The target was an MTH1187 family thiamine-binding protein from Ignisphaera aggregans.

Target sequence: MAIILELKVIPIGTSTTSLSSYIARVVESIARKGYSYILGPMGTVIEINTLDEVSLIVEDVVKCMREQGVDRVLIHVYIDVRFDKDMKPLDKVKSVEEKLKV

Starting nanobody, numbered sequentially along the chain: EVQLVESGGGLVQPGGSLRLSCVGSGRINFGRYAGWYRQAPGQEPEFLARIVREDTRFYADSVKGRFTISRDLAKSTVYLQMDYLKPEDTAVYYCNAYDSEDRGEAWGQGTQVTVSS

The two are predicted to dock like this:
Amino acid sequence: MAIILELKVIPIGTSTTSLSSYIARVVESIARKGYSYILGPMGTVIEINTLDEVSLIVEDVVKCMREQGVDRVLIHVYIDVRFDKDMKPLDKVKSVEEKLKV
Amino acid sequence: EVQLVESGGGLVQPGGSLRLSCVGSGRINFGRYAGWYRQAPGQEPEFLARIVREDTRFYADSVKGRFTISRDLAKSTVYLQMDYLKPEDTAVYYCNAYDSEDRGEAWGQGTQVTVSS
Repeated sequence: MAIILELKVIPIGTSTTSLSSYIARVVESIARKGYSYILGPMGTVIEINTLDEVSLIVEDVVKCMREQGVDRVLIHVYIDVRFDKDMKPLDKVKSVEEKLKV
Repeated sequence: EVQLVESGGGLVQPGGSLRLSCVGSGRINFGRYAGWYRQAPGQEPEFLARIVREDTRFYADSVKGRFTISRDLAKSTVYLQMDYLKPEDTAVYYCNAYDSEDRGEAWGQGTQVTVSS
């Protein structure tokens, strides 16, 4: 079973328009936990091993926002689950590239 | 307020072994997750190992095959067995775990491990 999580974190009602410090702390937490991830301009793609880790990551995001004084956060979570093989973000890109060659 | 206490650090010769312990208070849920990290002076913290539900274990490549995470839920304790220690393993070692009251991770104060001849 292969699980890919895409995470978008949107703090709401902050006193600043700069979101980079809020997002940086979330990315630091993901990196510190040893997850494989890809940071993109629209969100963070994370390779996880169990569905229980979705709730752990979301809870950690919520705690991180509260510690920074954020009163409201919108969290978008997209989950890609494959039962037929183990899949990594790079393997998904490879699969599309190989289909385009044929 | 201290919720996690590491112990078992010390001085060991290269090739030796140590077993670290981390004892948690009642609000700590080692059954949900627990992990071990280390930090050498002037470096970023490094993830070593994590155990989650169903006893699923994850290891950093740098320690895979040498380090083993385990837990005893009845004793509210998580362990790190460290074998074939190298001078590069010298660091302060930290445990973390799920804190049911804060709904997030809690960290210990750390225990020093020194690998030197």

All structures and outcomes here were computed, with each verdict resting on how a predicted interface scored and none on a measurement.

Trial 1 applied R32K/R50F/F58S to the starting design and was predicted to impair binding. In CDR1, the binder's R32 had hydrogen-bonded to target S55, lain against L56 and formed a salt bridge with E59. In CDR2, R50 had hydrogen-bonded to the backbone of target K33 and rested on Y35, while F58 met target N49. The variant could not be placed reliably, and no single mutation could be blamed.

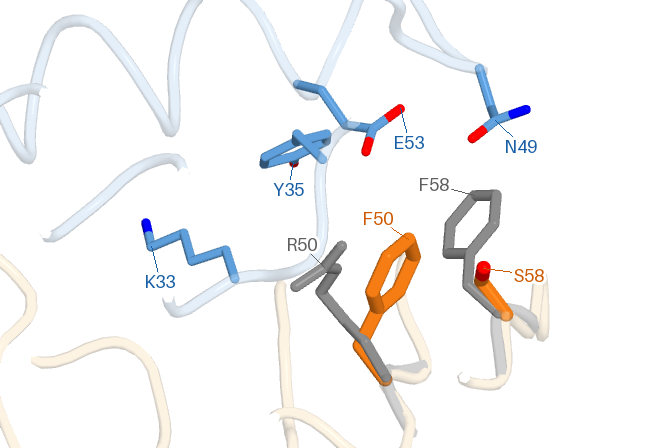
R50F/F58S near target K33, Y35, N49 and E53, with the variant overlaid on the earlier pose (old side chains gray, new ones orange, target residues blue). Throughout, dashed lines are the polar contacts of just the one model drawn; a bond that most other predictions lack is treated as absent in the text.

Trial 2, G104D in CDR3, was disfavored by the calculation. The glycine had only grazed target K63. An aspartate might have paired with that lysine, but the model found no dependable arrangement for the complex, and so slight an original contact did not explain why.

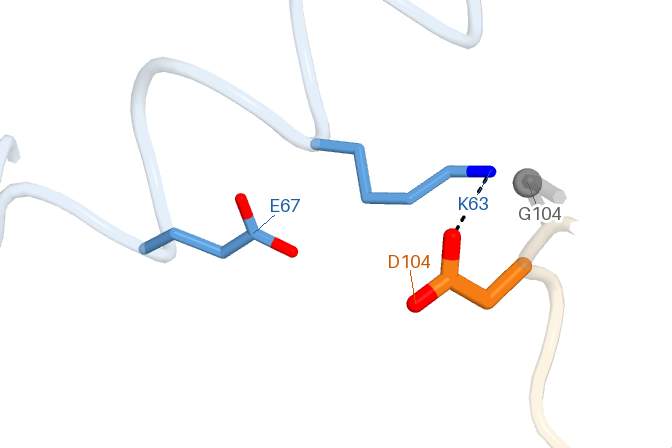
G104D beside target K63 and E67.

In trial 3, E105D left predicted binding about unchanged. This CDR3 glutamate had formed a salt bridge with the target's R32, and the shorter aspartate paired with target K33 instead. Both made a backbone hydrogen bond to target K63, and both sat near the like charge of D60. One basic partner apparently served as well as the other, and E105 stayed.

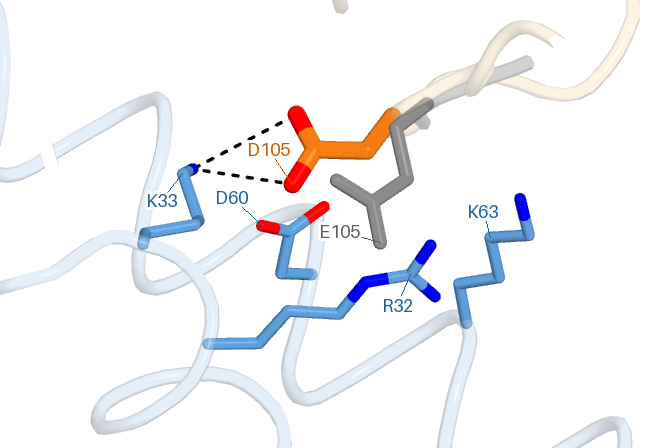
E105D among target R32, K33, D60 and K63.

Trial 4 combined R50E/F58Y and was inferior by the score. The contacts of R50 with target K33 and Y35, and of F58 with target N49, gave way to an uncertain pose. Glutamate cannot donate arginine's hydrogen bond to a backbone carbonyl and might have been repelled by target E53, though the tyrosine's share was unknown.

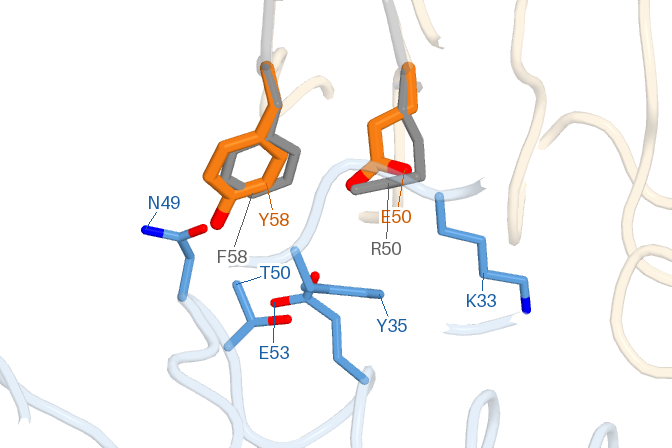
R50E/F58Y overlaid on the earlier pose, with target K33, Y35, N49, T50 and E53.

Y33L/R50W, in trial 5, made the nanobody less likely to bind, by the model. The binder's Y33 in CDR1 had rested against target L56, a hydrophobic contact that leucine could in principle supply, while tryptophan replaced the charged, flexible R50 with a rigid ring system. No trustworthy pose emerged, and the two effects could not be separated.

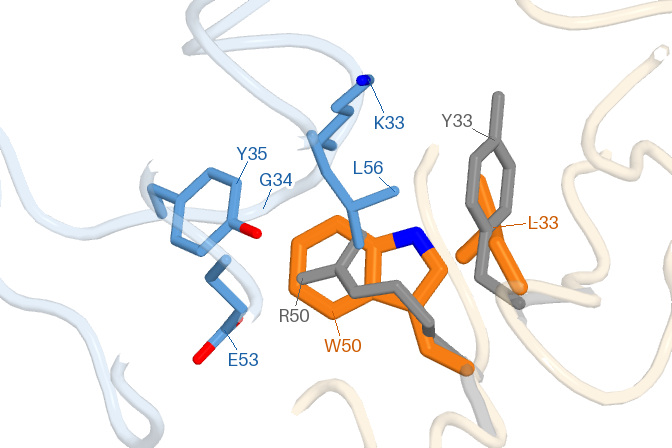
Y33L/R50W overlaid on the earlier pose, with target K33, G34, Y35, E53 and L56.

Trial 6 tested Y98W/G104Q, which the calculation neither favored nor disfavored. Y98 in CDR3 had lain against target L56 and E59 and hydrogen-bonded to the latter, whereas tryptophan only leaned on E59. Q104 brushed target K63 as glycine had. The binder's R103 gained a salt bridge to E59, but Y37 and E105 lost hold of the target's R32, and E105 also lost its backbone bond to K63. Gains and losses seemed to cancel, and neither mutation was kept.

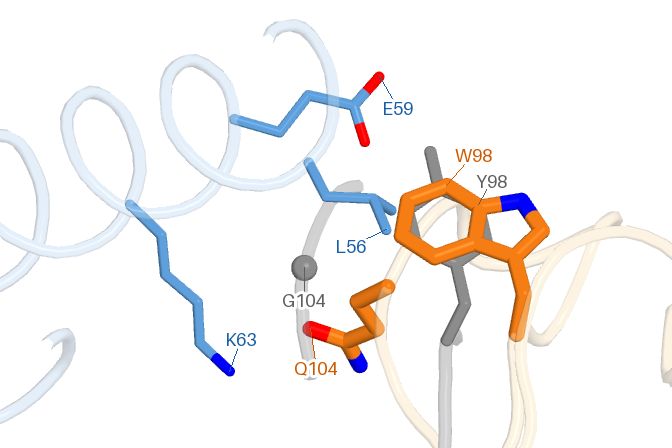
Y98W/G104Q facing target L56, E59 and K63.

Trial 7 made Y98R alone, and it was predicted to improve binding. Arginine kept the tyrosine's contact with target L56, added a hydrogen bond to that residue's backbone, and formed salt bridges with target E59 and D60. A long chain ending in a positive charge suited this helix, where a leucine sits beside acidic residues. That apparently outweighed the nearby positive charge of target K33 and the loss of contacts from the binder's E105 to target R32 and K63 and from W107 to target R32. This variant became the running best.

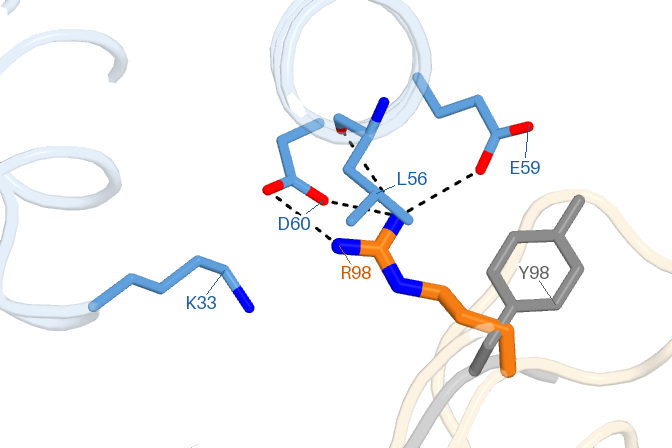
Y98R with target K33, L56, E59 and D60.

With R98G/R103G, trial 8 was strongly disfavored by the calculation. Glycine removed the side chain that had engaged target L56, E59 and D60, and the model could no longer settle on a pose. The binder's R103 had held no consistent contact, so position 98 was the likelier cause, although two new glycines could also have loosened CDR3.

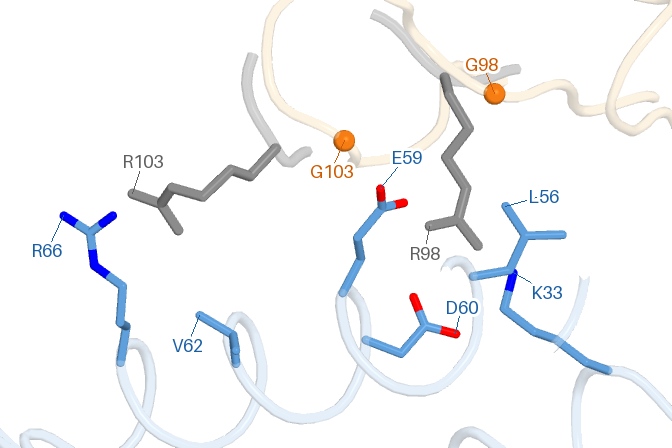
R98G/R103G with target K33, L56, E59, D60, V62 and R66.

Trial 9, F58M/N96A, was superior to the running best by the score. Methionine lay against target N49 as phenylalanine had, and position 96, at the base of CDR3, made no lasting contact before or after. The binder's E105 was no longer close to the like charge of target D60, which may have helped. The contacts otherwise explained little, and both mutations entered the running best without either earning separate credit.

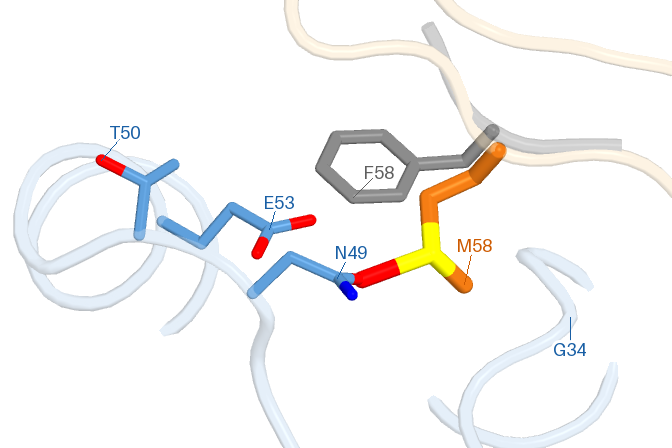
F58M near target G34, N49, T50 and E53.

In trial 10, R32S/R98G left the design far less likely to bind, by the model. Both binder arginines had formed salt bridges with target E59, with R32 also bonding to S55 and R98 engaging L56 and D60. Serine and glycine offered neither the reach nor the charge for this acidic helix face, which plausibly explained why no reliable pose was found.

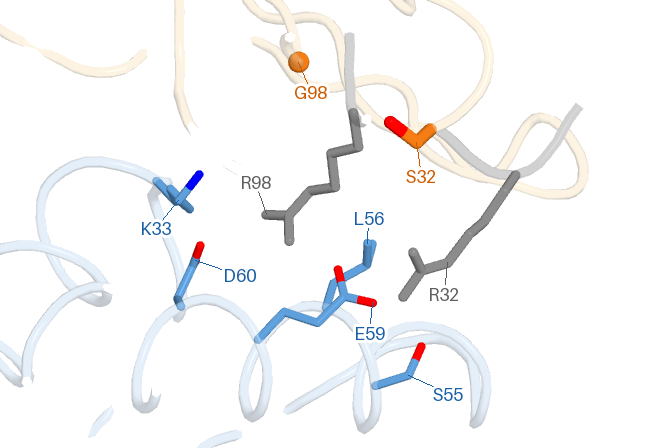
R32S/R98G with target K33, S55, L56, E59 and D60.

The calculation disfavored R50K in trial 11. In the running best, R50 bonded to the backbone of target K33, rested on Y35 and also formed a salt bridge with E53. Lysine kept that bridge and hydrogen-bonded to Y35, but lost the backbone bond and the packing against the tyrosine. This single mutation suggested that positive charge was not enough, and that arginine's flat guanidinium group, with its several hydrogen-bond donors, mattered.

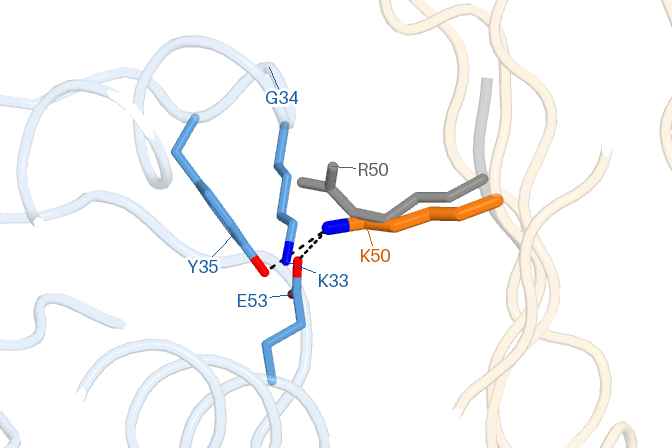
R50K with target K33, G34, Y35 and E53.

Trial 12 paired R98G/R103K and was predicted to impair binding severely. G98 made no stable contact where arginine had held target L56, E59 and D60. The binder's R103 had by now come to rest against target E59, while lysine only skimmed K63. Both positions thus let go of E59, and keeping a positive charge at 103 did not compensate.

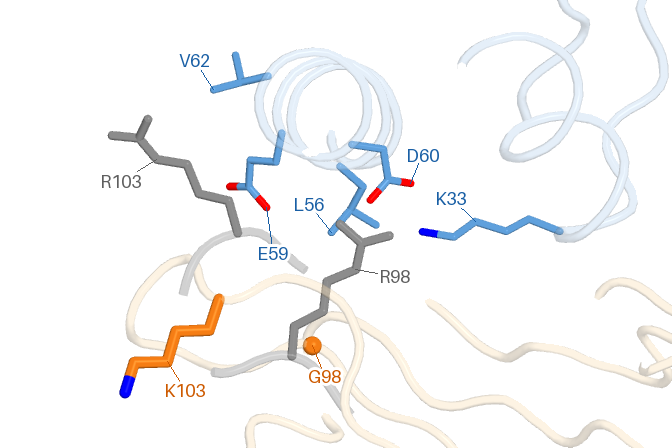
R98G/R103K with target K33, L56, E59, D60 and V62.

R53G/R103I/G104D, in trial 13, scored about level with the running best. Glycine gave up the salt bridge from the binder's R53 in CDR2 to target D52, while the neighboring V52 gained contacts with target T50, D52 and E53. Isoleucine extended position 103's contact from target E59 to V62, K63 and R66, and D104 hardly reached K63. The added packing may have offset the lost bridge. G104D carried no evident net penalty in this company, unlike in trial 2, but none of the mutations was retained.

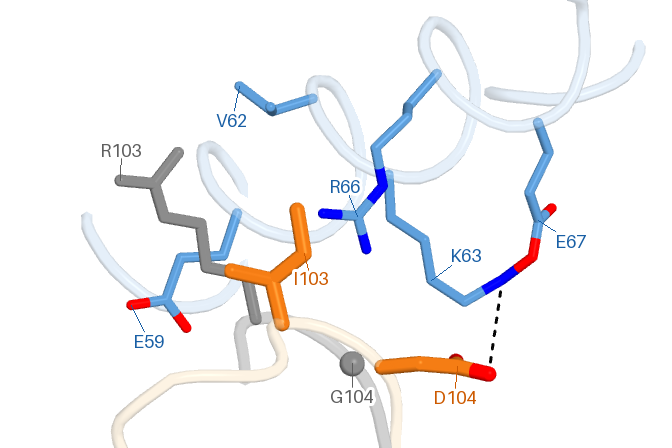
R103I/G104D with target E59, V62, K63, R66 and E67.

Trial 14 introduced M58Q and was about as likely to bind as the running best, by the model. Methionine had lain against target N49, whereas glutamine made only glancing contact with N49 and E53. Close packing against this target loop therefore seemed to count for little. Methionine remained in place.

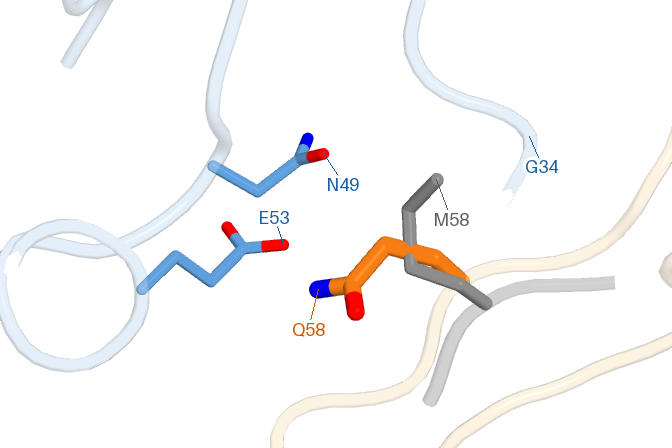
M58Q near target G34, N49 and E53.

Trial 15, R98T/G104S, was far inferior by the score. The short, neutral threonine scarcely reached target L56 and lost arginine's backbone hydrogen bond and its salt bridges to E59 and D60. Serine at 104 made closer contact with target K63 than glycine had, but any benefit was probably small beside the loss at 98.

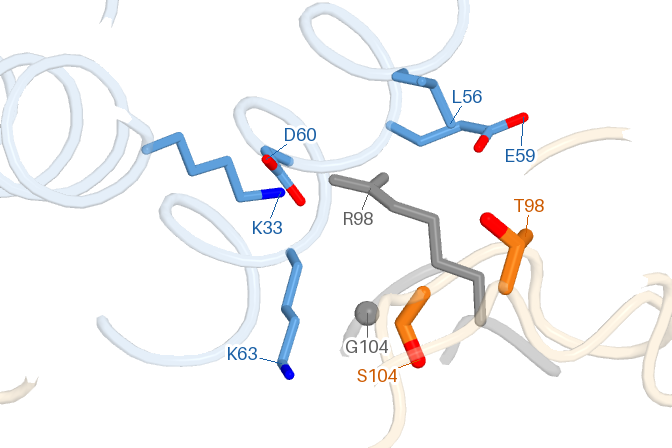
R98T/G104S with target K33, L56, E59, D60 and K63.

In trial 16, T56S/M58K/R103I was favored by the calculation. In CDR2, S56 lightly touched target T50 where threonine had made no regular contact, and K58 only grazed target G34 and N49. Isoleucine at 103 lay against both target E59 and K63, where arginine had met E59 alone. A hydrophobic side chain can settle on the aliphatic stems of such charged helix residues, but the gain could not be assigned to it, since R103I had also been part of the neutral trial 13. All three mutations joined the running best.

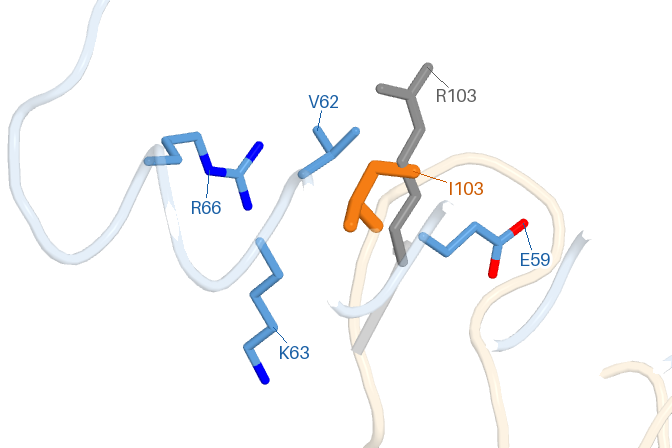
R103I with target E59, V62, K63 and R66.

Trial 17 tried R50Y, which was predicted to impair binding. Tyrosine hydrogen-bonded to target Y35 and E53 and lay against E53, but lost arginine's salt bridge and its bond to the K33 backbone. The binder's K58 gained contact with target Y35, while framework F47 lost target G34. As with lysine, new side-chain hydrogen bonds apparently did not replace arginine's hold on the backbone.

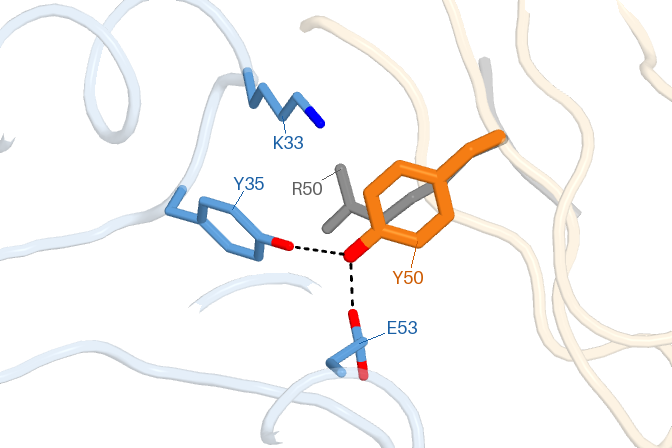
R50Y with target K33, Y35 and E53.

The calculation strongly disfavored V52Y/D102W/G104W in trial 18. The binder's V52 had only brushed target T50 and L56, while tyrosine hydrogen-bonded to E53 and lay against E53 and L56. W104 rested on target K63. W102, however, made no persistent contact where the CDR3 aspartate had formed a salt bridge with target R66. That loss, or the strain of fitting three bulky rings, may have outweighed the added contacts.

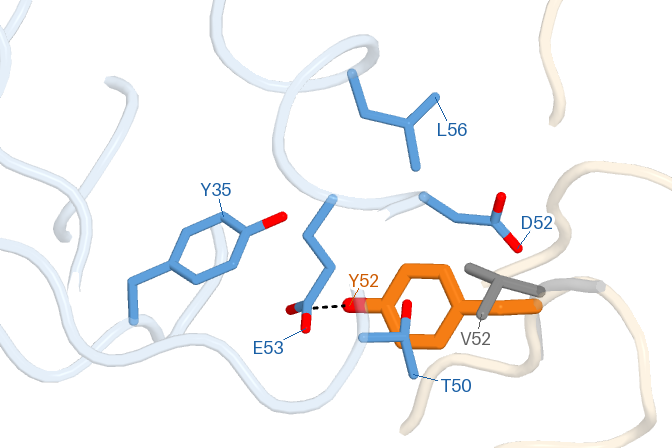
V52Y with target Y35, T50, D52, E53 and L56.

Trial 19 made R32K/R98Q and was much less likely to bind, by the model. The binder's K32 kept the salt bridge to target E59 but lost the hydrogen bond to S55. Q98 hydrogen-bonded to E59 while giving up arginine's salt bridges and its hold on L56. Each replacement preserved only part of an arginine's role, and their shares of the loss were not resolved.

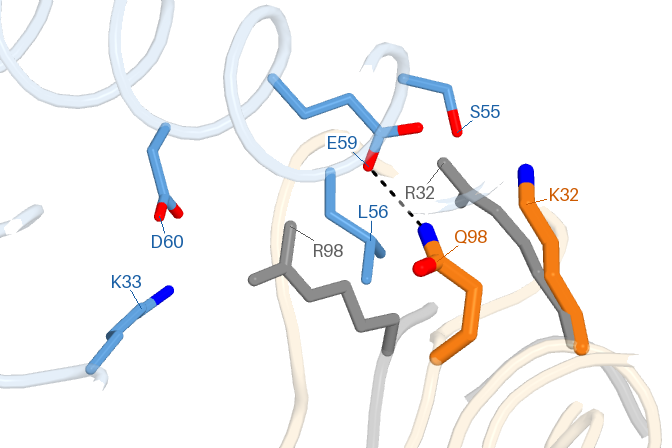
R32K/R98Q with target K33, S55, L56, E59 and D60.

The best design overall came from trial 16 and carried T56S/F58K/N96A/Y98R/R103I relative to the start. It was far superior to the starting design by the score, although its predicted interface was only moderately confident.

Final sequence: EVQLVESGGGLVQPGGSLRLSCVGSGRINFGRYAGWYRQAPGQEPEFLARIVREDSRKYADSVKGRFTISRDLAKSTVYLQMDYLKPEDTAVYYCAARDSEDIGEAWGQGTQVTVSS

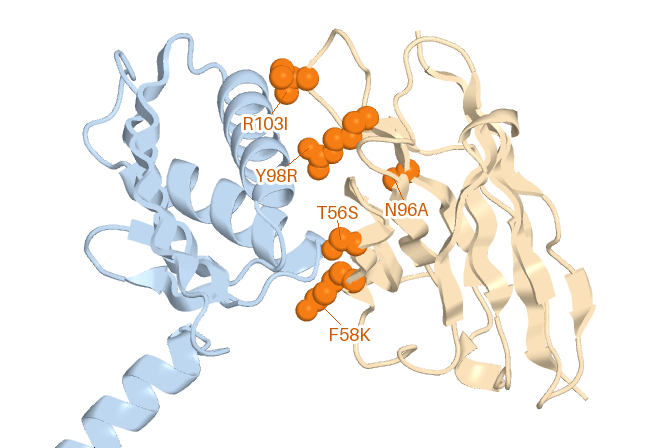
The whole final complex, with the target pale blue, the binder pale orange and side chains that differ from the start as orange spheres.

Against this target, the predictions favored arginines directed at the acidic helix face running from D52 to D60. The clearest case was binder position 98, where arginine lay against target L56 and bridged E59 and D60. It gave the only gain traced to a single mutation, and every variant that replaced it with glycine, threonine or glutamine fared far worse, though always alongside another change. Position 50 also called for arginine, linking the target's K33 backbone, Y35 and E53, and neither lysine nor tyrosine matched it. The binder's R32, on target S55 and E59, looked worth keeping but was never changed alone. Its R53 bridged target D52, yet could be lost without net cost amid other mutations.

Around that core, the favored design placed the binder's aromatic Y33 on target L56, F47 on target K33 and G34, and the hydrophobic I103 on target E59 and K63. Acidic side chains at 102 and 105 met the target's R66 and K33. Position 58 accepted methionine, glutamine or lysine, and 105 accepted either acid. The predictions argued against replacing the arginines at 50 and 98, adding aspartate at 104 on its own, and crowding several large aromatics into the loops at the expense of a salt bridge.